A minibinder for a bacterial epimerase

Let's begin with a tryptophan. It sits in a loop of our target, a putative N-acetylmannosamine-6-phosphate 2-epimerase from bacteria, at a site it shares with a proline and several acidic and basic side chains.

Here is the target: MPLDFKALDNGLIVSCQPVKGGAMDKAEMVVGFALAAIDGGAGALRIESAEYVAAVRAATDKTIIGLVKRDLDDTPVRITPWLEDVDALAKAGADIIAYDATQRVRPASTKAIIERIHSHGRAAMADCSVIADAEQALAEGADVVGSTLAGYTGPVEPTEPDFALMTAMRKLTPHVVAEGNVRTPAQAQQALASGASMVVVGSAITRPEYVTSWFKAALDETIAKAGA

And here is the starting minibinder, 91 residues long: SDPDLSGMSEDEQIAYYRRASWKALSQARKLIKKGGPGVSSSDRARFAELSDEFQAIFDSDDKPALAEAQDLLAALRALRDKLAADYAARQ

Structure prediction before any mutation:
């Protein structure tokens, strides 16, 4: 049965991906973050690893976007790089499976990834860096495009959401997910205004180590100015 | 070196061959780049052939036969080893 994207329209997705090896990197903590996000009004969740997808699926029937992150030699592609990753995510209960949609050397082609996702009856979310990635992904049958990798395929890491990419993607499809550097409610509002149909917030909600560091850095800057 | 795969399901064995073949293919690609003009046209053609075979076998929804996956991995490793030996001999 196809996923009902109208149920996801104008909604918040919360990405519950703890710092790897950190204090929250456990199934029970990921489930806790997911359930808290739902209590706060999240309409869907984005979850990394088949293990954590299964744990969250057991706790809620909300829509889950699943992915597997791997650091591979010989390619910068990290998001759901192998067909067996797709199989594991589907078995674990992901409704939507996200994959790296960039045009970079990879072990499984983007077309093969989409076809495998659809063979499980799941929706494909293309994590894009540039508009050409979205164009190719939609031509290959992707169901949703996201700004997830905007700025991560170039030499400088981004510090802001790529609102221009959202606007460009909206011209191609109504199913646009804003993801990446959405740190404030104002930025989430701007993402919708830019054409996104859904907004993902991650670190600002579910990585307290990062949010703590933002407060600490602000205090340190103030102290340094006072001492100047 | 090949691990004992007998305790794995067929799906697990296929995943092993896919990962190992990707590694061997990547190693061969690096050796071709490193060897530059010193790499023979026949080895470049063989690499292209094996790269196409990798895609045909592992980019399909259909499960490959285990013997087919085994043969591809062996061929990729043989090419990688030849390229490495040829590069070392030119130094």

All the structures are computed rather than measured, so every effect on binding is a prediction.

At the start, the binder's first helix lies against target residues Asp74, Trp82, Glu84 and Pro107, among others. Its second helix reaches target Ser109, and the following loop approaches target Arg116. We compare each variant with the baseline, meaning the best design so far.

Variant 1. We change aspartate 61 to proline in that binder loop. The aspartate forms a salt bridge with target Arg116 but also lies near the negative target Glu115. The change is computed to be favorable, and it enters the baseline. Pro61 has no stable target contact at this stage. Relief from charge repulsion, or a stiffer loop, may outweigh the lost salt bridge.

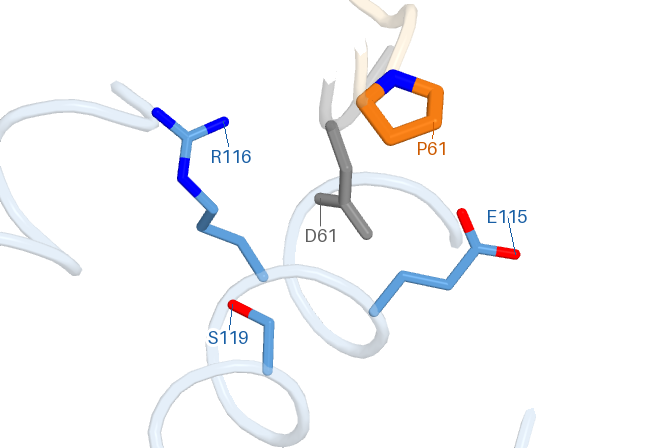
Aspartate 61 to proline, with the old side chain in gray, the new in orange, and target Glu115, Arg116 and Ser119 in blue. Each close-up shows one of several predicted models, with close polar atoms joined by dashes; the discussion ignores those that don't recur across predictions.

Variant 2. In the binder's first helix, we change alanine 15 to phenylalanine. The alanine only grazes target Glu84. This is computed to be favorable, and we keep it. Phe15 rests against target Trp82 and Glu84, probably covering surface that a methyl group cannot reach. Meanwhile, binder Arg19 loses both its salt bridge to target Glu84 and its closeness to the positive target Arg70.

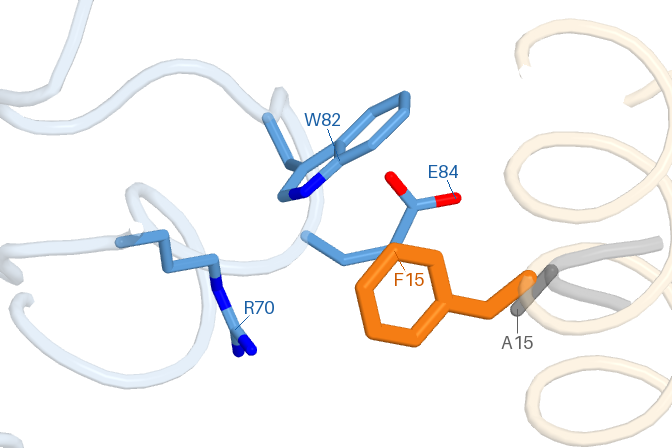
Alanine 15 to phenylalanine, beside target Arg70, Trp82 and Glu84.

Variant 3. In the same helix, we change isoleucine 14 to tyrosine and arginine 19 to isoleucine. Ile14 has no lasting target contact, while Arg19 lies against target Trp82. The pair is computed to be strongly unfavorable, so the baseline stands. The binder can no longer be placed reliably on the target. Perhaps a branched isoleucine substitutes poorly for a long, flexible side chain, but either change could be responsible.

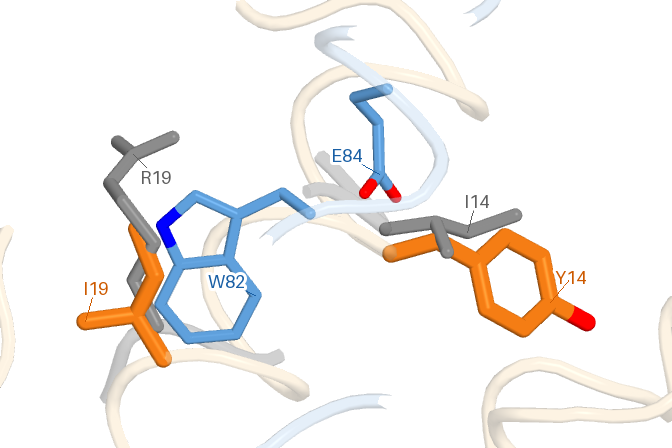
Arginine 19 to isoleucine and isoleucine 14 to tyrosine, with target Trp82 and Glu84.

Variant 4. Moving to the second helix, we change aspartate 59 to histidine. The aspartate hydrogen-bonds to the backbone and side chain of target Ser109 and touches target Ala112. The substitution is computed to be highly unfavorable and is set aside. No dependable bound arrangement emerges. A compact carboxylate can accept hydrogen bonds from an amide and a hydroxyl together, which a histidine ring probably cannot reproduce here.

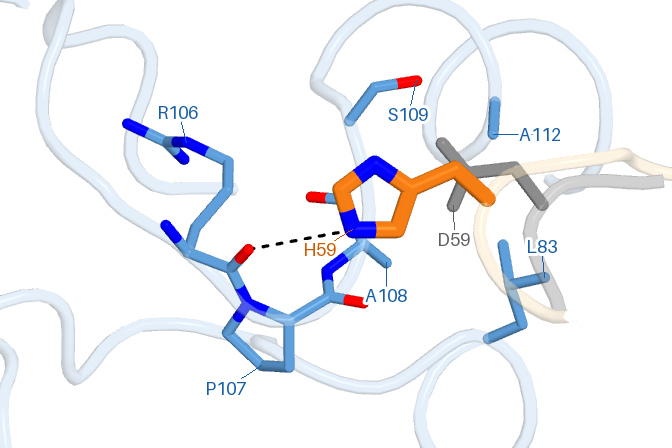
Aspartate 59 to histidine, near target Pro107, Ala108, Ser109 and Ala112.

Variant 5. Now we change one residue in each helix, arginine 19 to lysine and phenylalanine 58 to valine. Arg19 contacts target Trp82, and Phe58 just brushes target Leu83. Together they are computed to be strongly favorable, and both join the baseline. Lys19 stays on target Trp82, though near the like charge of Arg70. Binder Val58 and Phe54 now meet that tryptophan too, while binder Phe15 reaches target Arg70 and binder Asp59 settles against target Ser109. The smaller valine may let the helices seat more closely, although we cannot separate its effect from the lysine's.

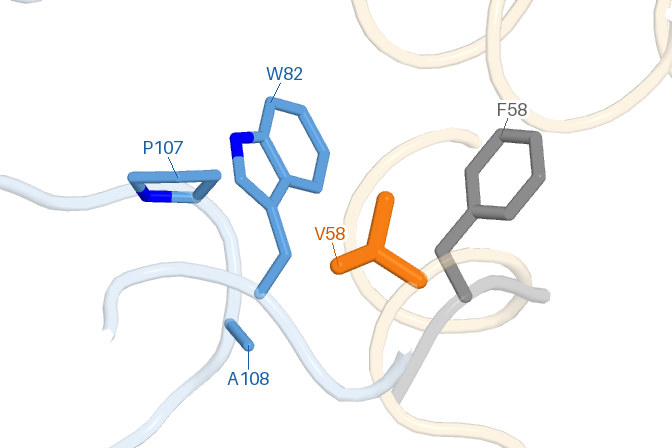
Phenylalanine 58 to valine, with target Trp82, Pro107 and Ala108.

Variant 6. In the second helix, we combine glutamine 55 to leucine with aspartate 59 to histidine. Gln55 hydrogen-bonds to the backbone of target Pro107, and Asp59 to target Ser109. The result is computed to be very unfavorable, and we keep neither. Leu55 hardly reaches the proline, while His59 retains the bond to the serine's backbone but loses its hydroxyl. Binder Trp22 and Val58 also lose touch with target Thr75 and Trp82, respectively. This target loop seems to need well-matched polar partners.

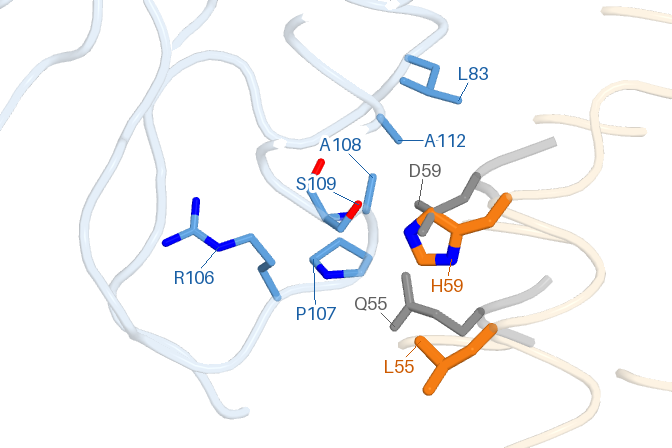
Aspartate 59 to histidine and glutamine 55 to leucine, along target Pro107, Ala108 and Ser109.

Variant 7. We change valine 58 to tyrosine, replacing a second-helix residue that nestles against target Trp82. This is computed to be unfavorable, so valine stays. Tyr58 only skims target Leu83, much as phenylalanine did. In the first helix, Phe15 loses its packing against target Arg70, and Arg18 against target Glu84. A large ring here plausibly shifts how the whole binder sits.

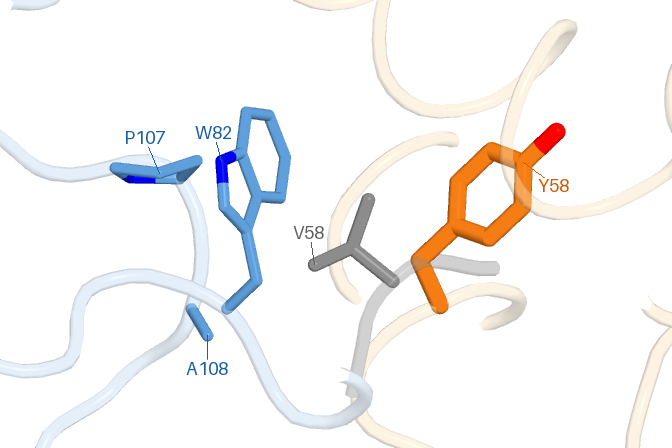
Valine 58 to tyrosine, beside target Trp82, Pro107 and Ala108.

Variant 8. Back in the first helix, we change tryptophan 22 to phenylalanine and lysine 30 to arginine. Trp22 lies among target Thr75, Trp82, Arg106 and Pro107 and hydrogen-bonds to the backbone of target Asp73. Lys30 touches target Asp74. The effect is computed to be roughly neutral, leaving the baseline unchanged. Phe22 lacks the hydrogen bond but keeps the packing and adds target Leu72 and Val105. Arg30 gains a salt bridge to target Asp74 as binder Arg29 loses its own, and binder Arg18 packs less against target Glu84. Gains and losses may simply cancel.

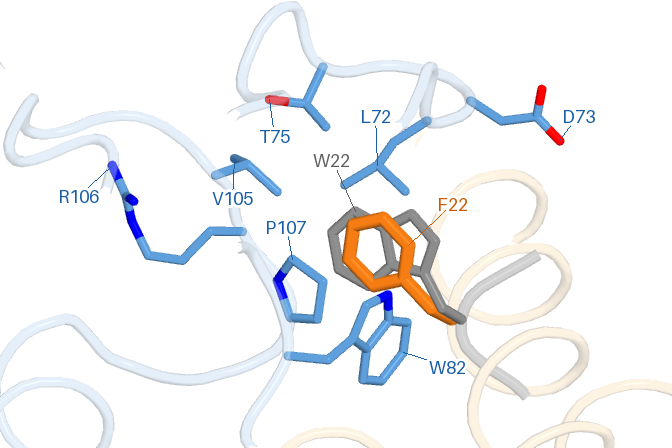
Tryptophan 22 to phenylalanine, among target Leu72, Asp73, Thr75, Trp82 and Pro107.

Variant 9. Here we change lysine 23 to arginine in the first helix and glutamine 55 to tyrosine in the second. Lys23 lightly touches target Asp73, and Gln55 bonds to the backbone of target Pro107. The combination is computed to be markedly unfavorable and is dropped. Yet Arg23 forms a salt bridge with target Asp73, and Tyr55 rests on target Pro107 while bonding to the backbone of Arg106. The cost may lie elsewhere, since binder Phe54 and Asp59 lose their packing against target Trp82 and Ser109, respectively.

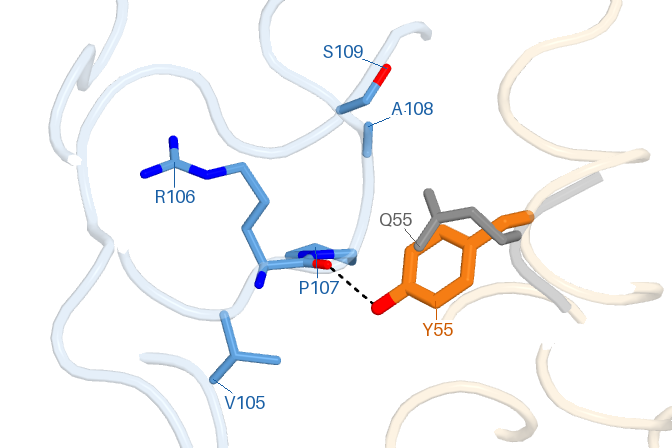
Glutamine 55 to tyrosine, along the target loop from Val105 to Ser109.

Variant 10. In the second helix, we change phenylalanine 54 to tryptophan and valine 58 to isoleucine. Both original residues contact target Trp82, and Phe54 also meets target Pro107. This variant is computed to be unfavorable by a wide margin, so we discard it. Those contacts survive, and Ile58 adds target Ala108, so the contacts alone do not explain the outcome. Crowding by the larger side chains is one possibility.

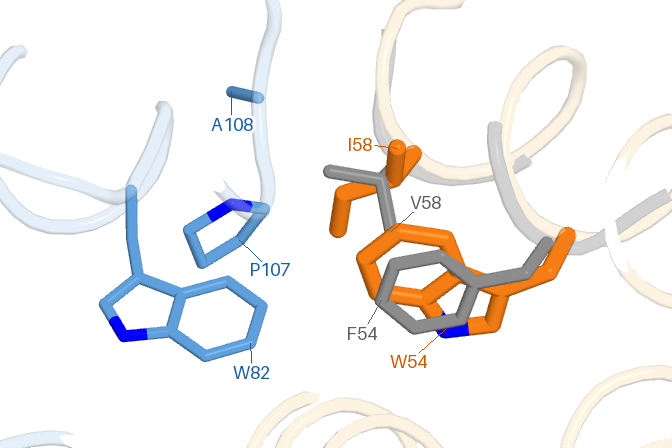
Valine 58 to isoleucine and phenylalanine 54 to tryptophan, with target Trp82, Pro107 and Ala108.

Variant 11. In the first helix, we change phenylalanine 15 to arginine and lysine 23 to tyrosine. Phe15 spans target Arg70, Trp82 and Glu84, while Lys23 scarcely meets target Asp73. The pair is computed to be unfavorable, and the baseline holds. Tyr23 now leans on that aspartate, but Arg15 manages only a glancing contact with target Glu84. Losing the ring's packing at position 15 is the likelier cause.

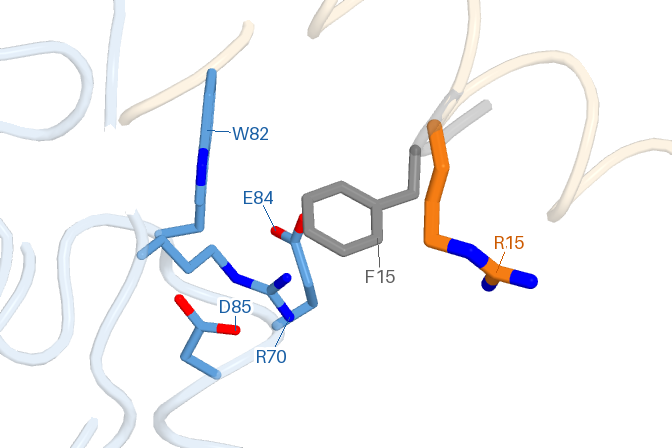
Phenylalanine 15 to arginine, near target Arg70, Trp82, Glu84 and Asp85.

Variant 12. Further along that helix, we change tryptophan 22 to alanine and serine 26 to lysine. Trp22 reaches from target Thr75 across to Pro107, and Ser26 sits against target Asp73 and Asp74. These changes are computed to be strongly unfavorable, and neither is retained. The binder's position becomes uncertain. Removing the large ring probably leaves a gap, though the longer lysine could also interfere.

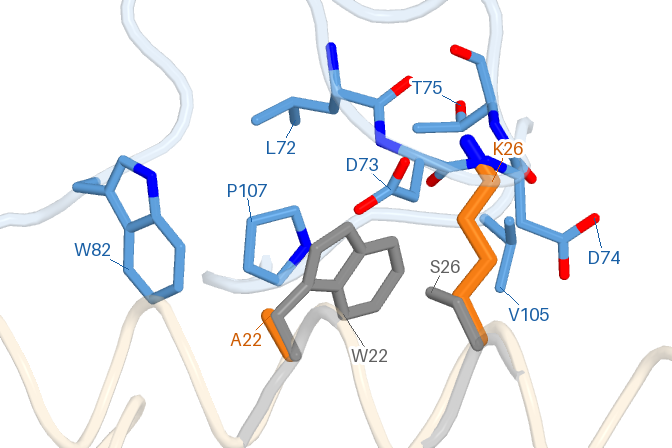
Tryptophan 22 to alanine and serine 26 to lysine, overlaid on the baseline's pose, with target Asp73, Asp74, Trp82 and Pro107.

Variant 13. We change tryptophan 22 to asparagine on its own. Recall that the tryptophan offers both broad packing and a hydrogen bond to the backbone of target Asp73. The change is computed to be highly unfavorable, so tryptophan remains. There is no trustworthy complex to inspect. Asparagine can donate a hydrogen bond and phenylalanine cannot, so the contrast with variant 8 suggests that aromatic surface matters more here.

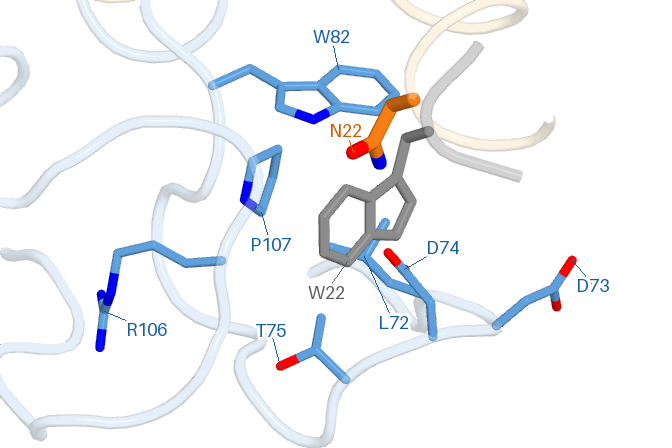
Tryptophan 22 to asparagine, among target Asp73, Thr75, Trp82 and Pro107.

Variant 14. We pair tryptophan 22 to serine with arginine 44 to alanine. Trp22 lies against the target's loops, whereas Arg44, in the second helix, has no persistent target contact. The outcome is computed to be very unfavorable, and we stay with the baseline. Again the binder cannot be positioned with confidence. Loss of the ring is the simplest reading, although the alanine may contribute.

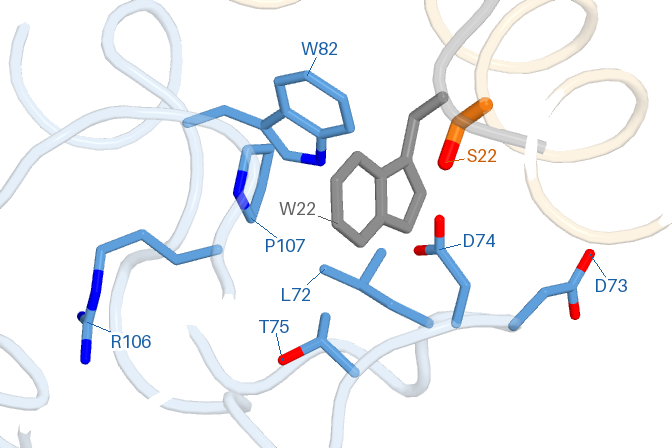
Tryptophan 22 to serine, with target Asp73, Thr75, Trp82 and Pro107.

Variant 15. In the first helix, we change phenylalanine 15 to glycine and lysine 30 to leucine. Phe15 covers target Arg70, Trp82 and Glu84, and Lys30 rests on target Asp74. This is computed to be heavily unfavorable and is not carried forward. Neither new residue keeps a stable hold on the target. Lost packing probably matters, and glycine may also loosen the helix.

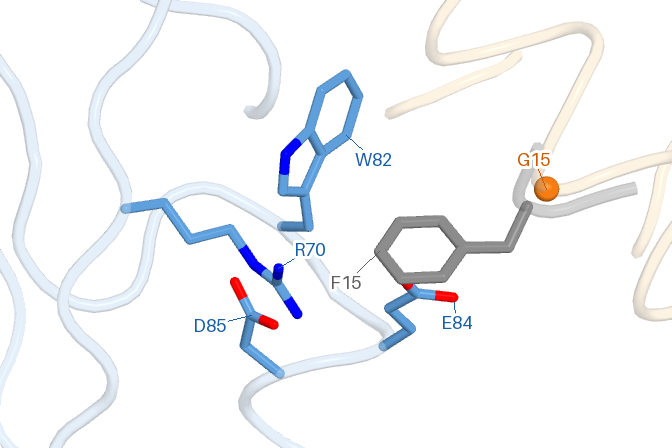
Phenylalanine 15 to glycine, beside target Arg70, Trp82, Glu84 and Asp85.

Variant 16. We change arginine 18 to lysine in the first helix and serine 41 to glutamate in the second. Arg18 lies against target Glu84 and forms a salt bridge with it, while Ser41 has no regular target partner. The pair is computed to be favorable, and both enter the baseline. Lys18 keeps the salt bridge and now rests on target Trp82, which may explain the gain. Glu41 makes no consistent contact, but an indirect contribution remains possible.

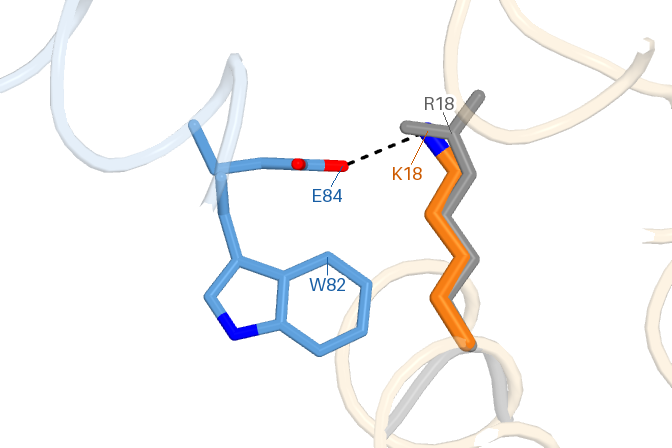
Arginine 18 to lysine, with target Trp82 and Glu84.

Variant 17. In the first helix, we change phenylalanine 15 to glutamate and lysine 18 to arginine. Both existing residues contact target Trp82 and Glu84, and Phe15 also touches target Arg70. The combination is computed to be strongly unfavorable, so the baseline stands. Arg18 preserves the lysine's contacts, but Glu15 only grazes target Arg70 and Glu84. Trading a ring for a negative charge near an acidic target residue is the probable cost, though restoring arginine may add to it.

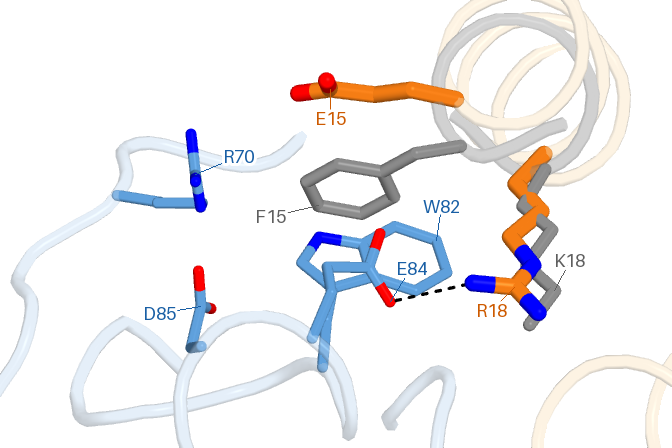
Phenylalanine 15 to glutamate and lysine 18 to arginine, near target Arg70, Trp82, Glu84 and Asp85.

The best design overall is therefore variant 16, computed to be far more favorable than the start. It carries Phe15, Lys18, Lys19, Glu41, Val58 and Pro61, and its interface is predicted with confidence.

Here is its sequence: SDPDLSGMSEDEQIFYYKKASWKALSQARKLIKKGGPGVSESDRARFAELSDEFQAIVDSPDKPALAEAQDLLAALRALRDKLAADYAARQ

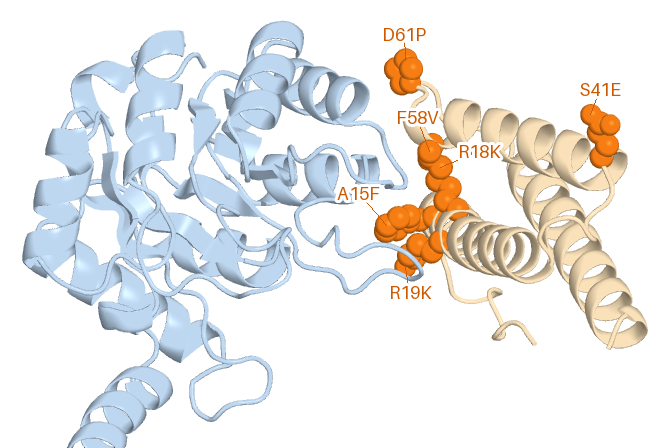
The final complex, with the target in pale blue, the binder in pale orange, and side chains that differ from the start as orange spheres.

So what does this target want? The predictions favor surrounding its Trp82 with well-fitted side chains. On the binder's first helix, that means phenylalanine at 15 and an aromatic ring at 22. Lysines at 18 and 19 also lie against the target tryptophan, with Lys18 bridging to target Glu84, though each arrived alongside another change. On the second helix, the favored pairing is phenylalanine at 54 with a small valine at 58.

Around that center, the predictions favor specific polar partners: binder Asp59 for target Ser109 and, less certainly, binder Gln55 for the backbone of target Pro107. In the binder loop, they prefer proline to aspartate at 61, where the final model shows a backbone hydrogen bond to target Arg116.

For predicted binding, avoid tiny or charged residues at binder position 15, small nonaromatic ones at 22, extra bulk around 54 and 58, and histidine at 59. And be wary of a new contact that comes at the expense of packing around the target's tryptophan.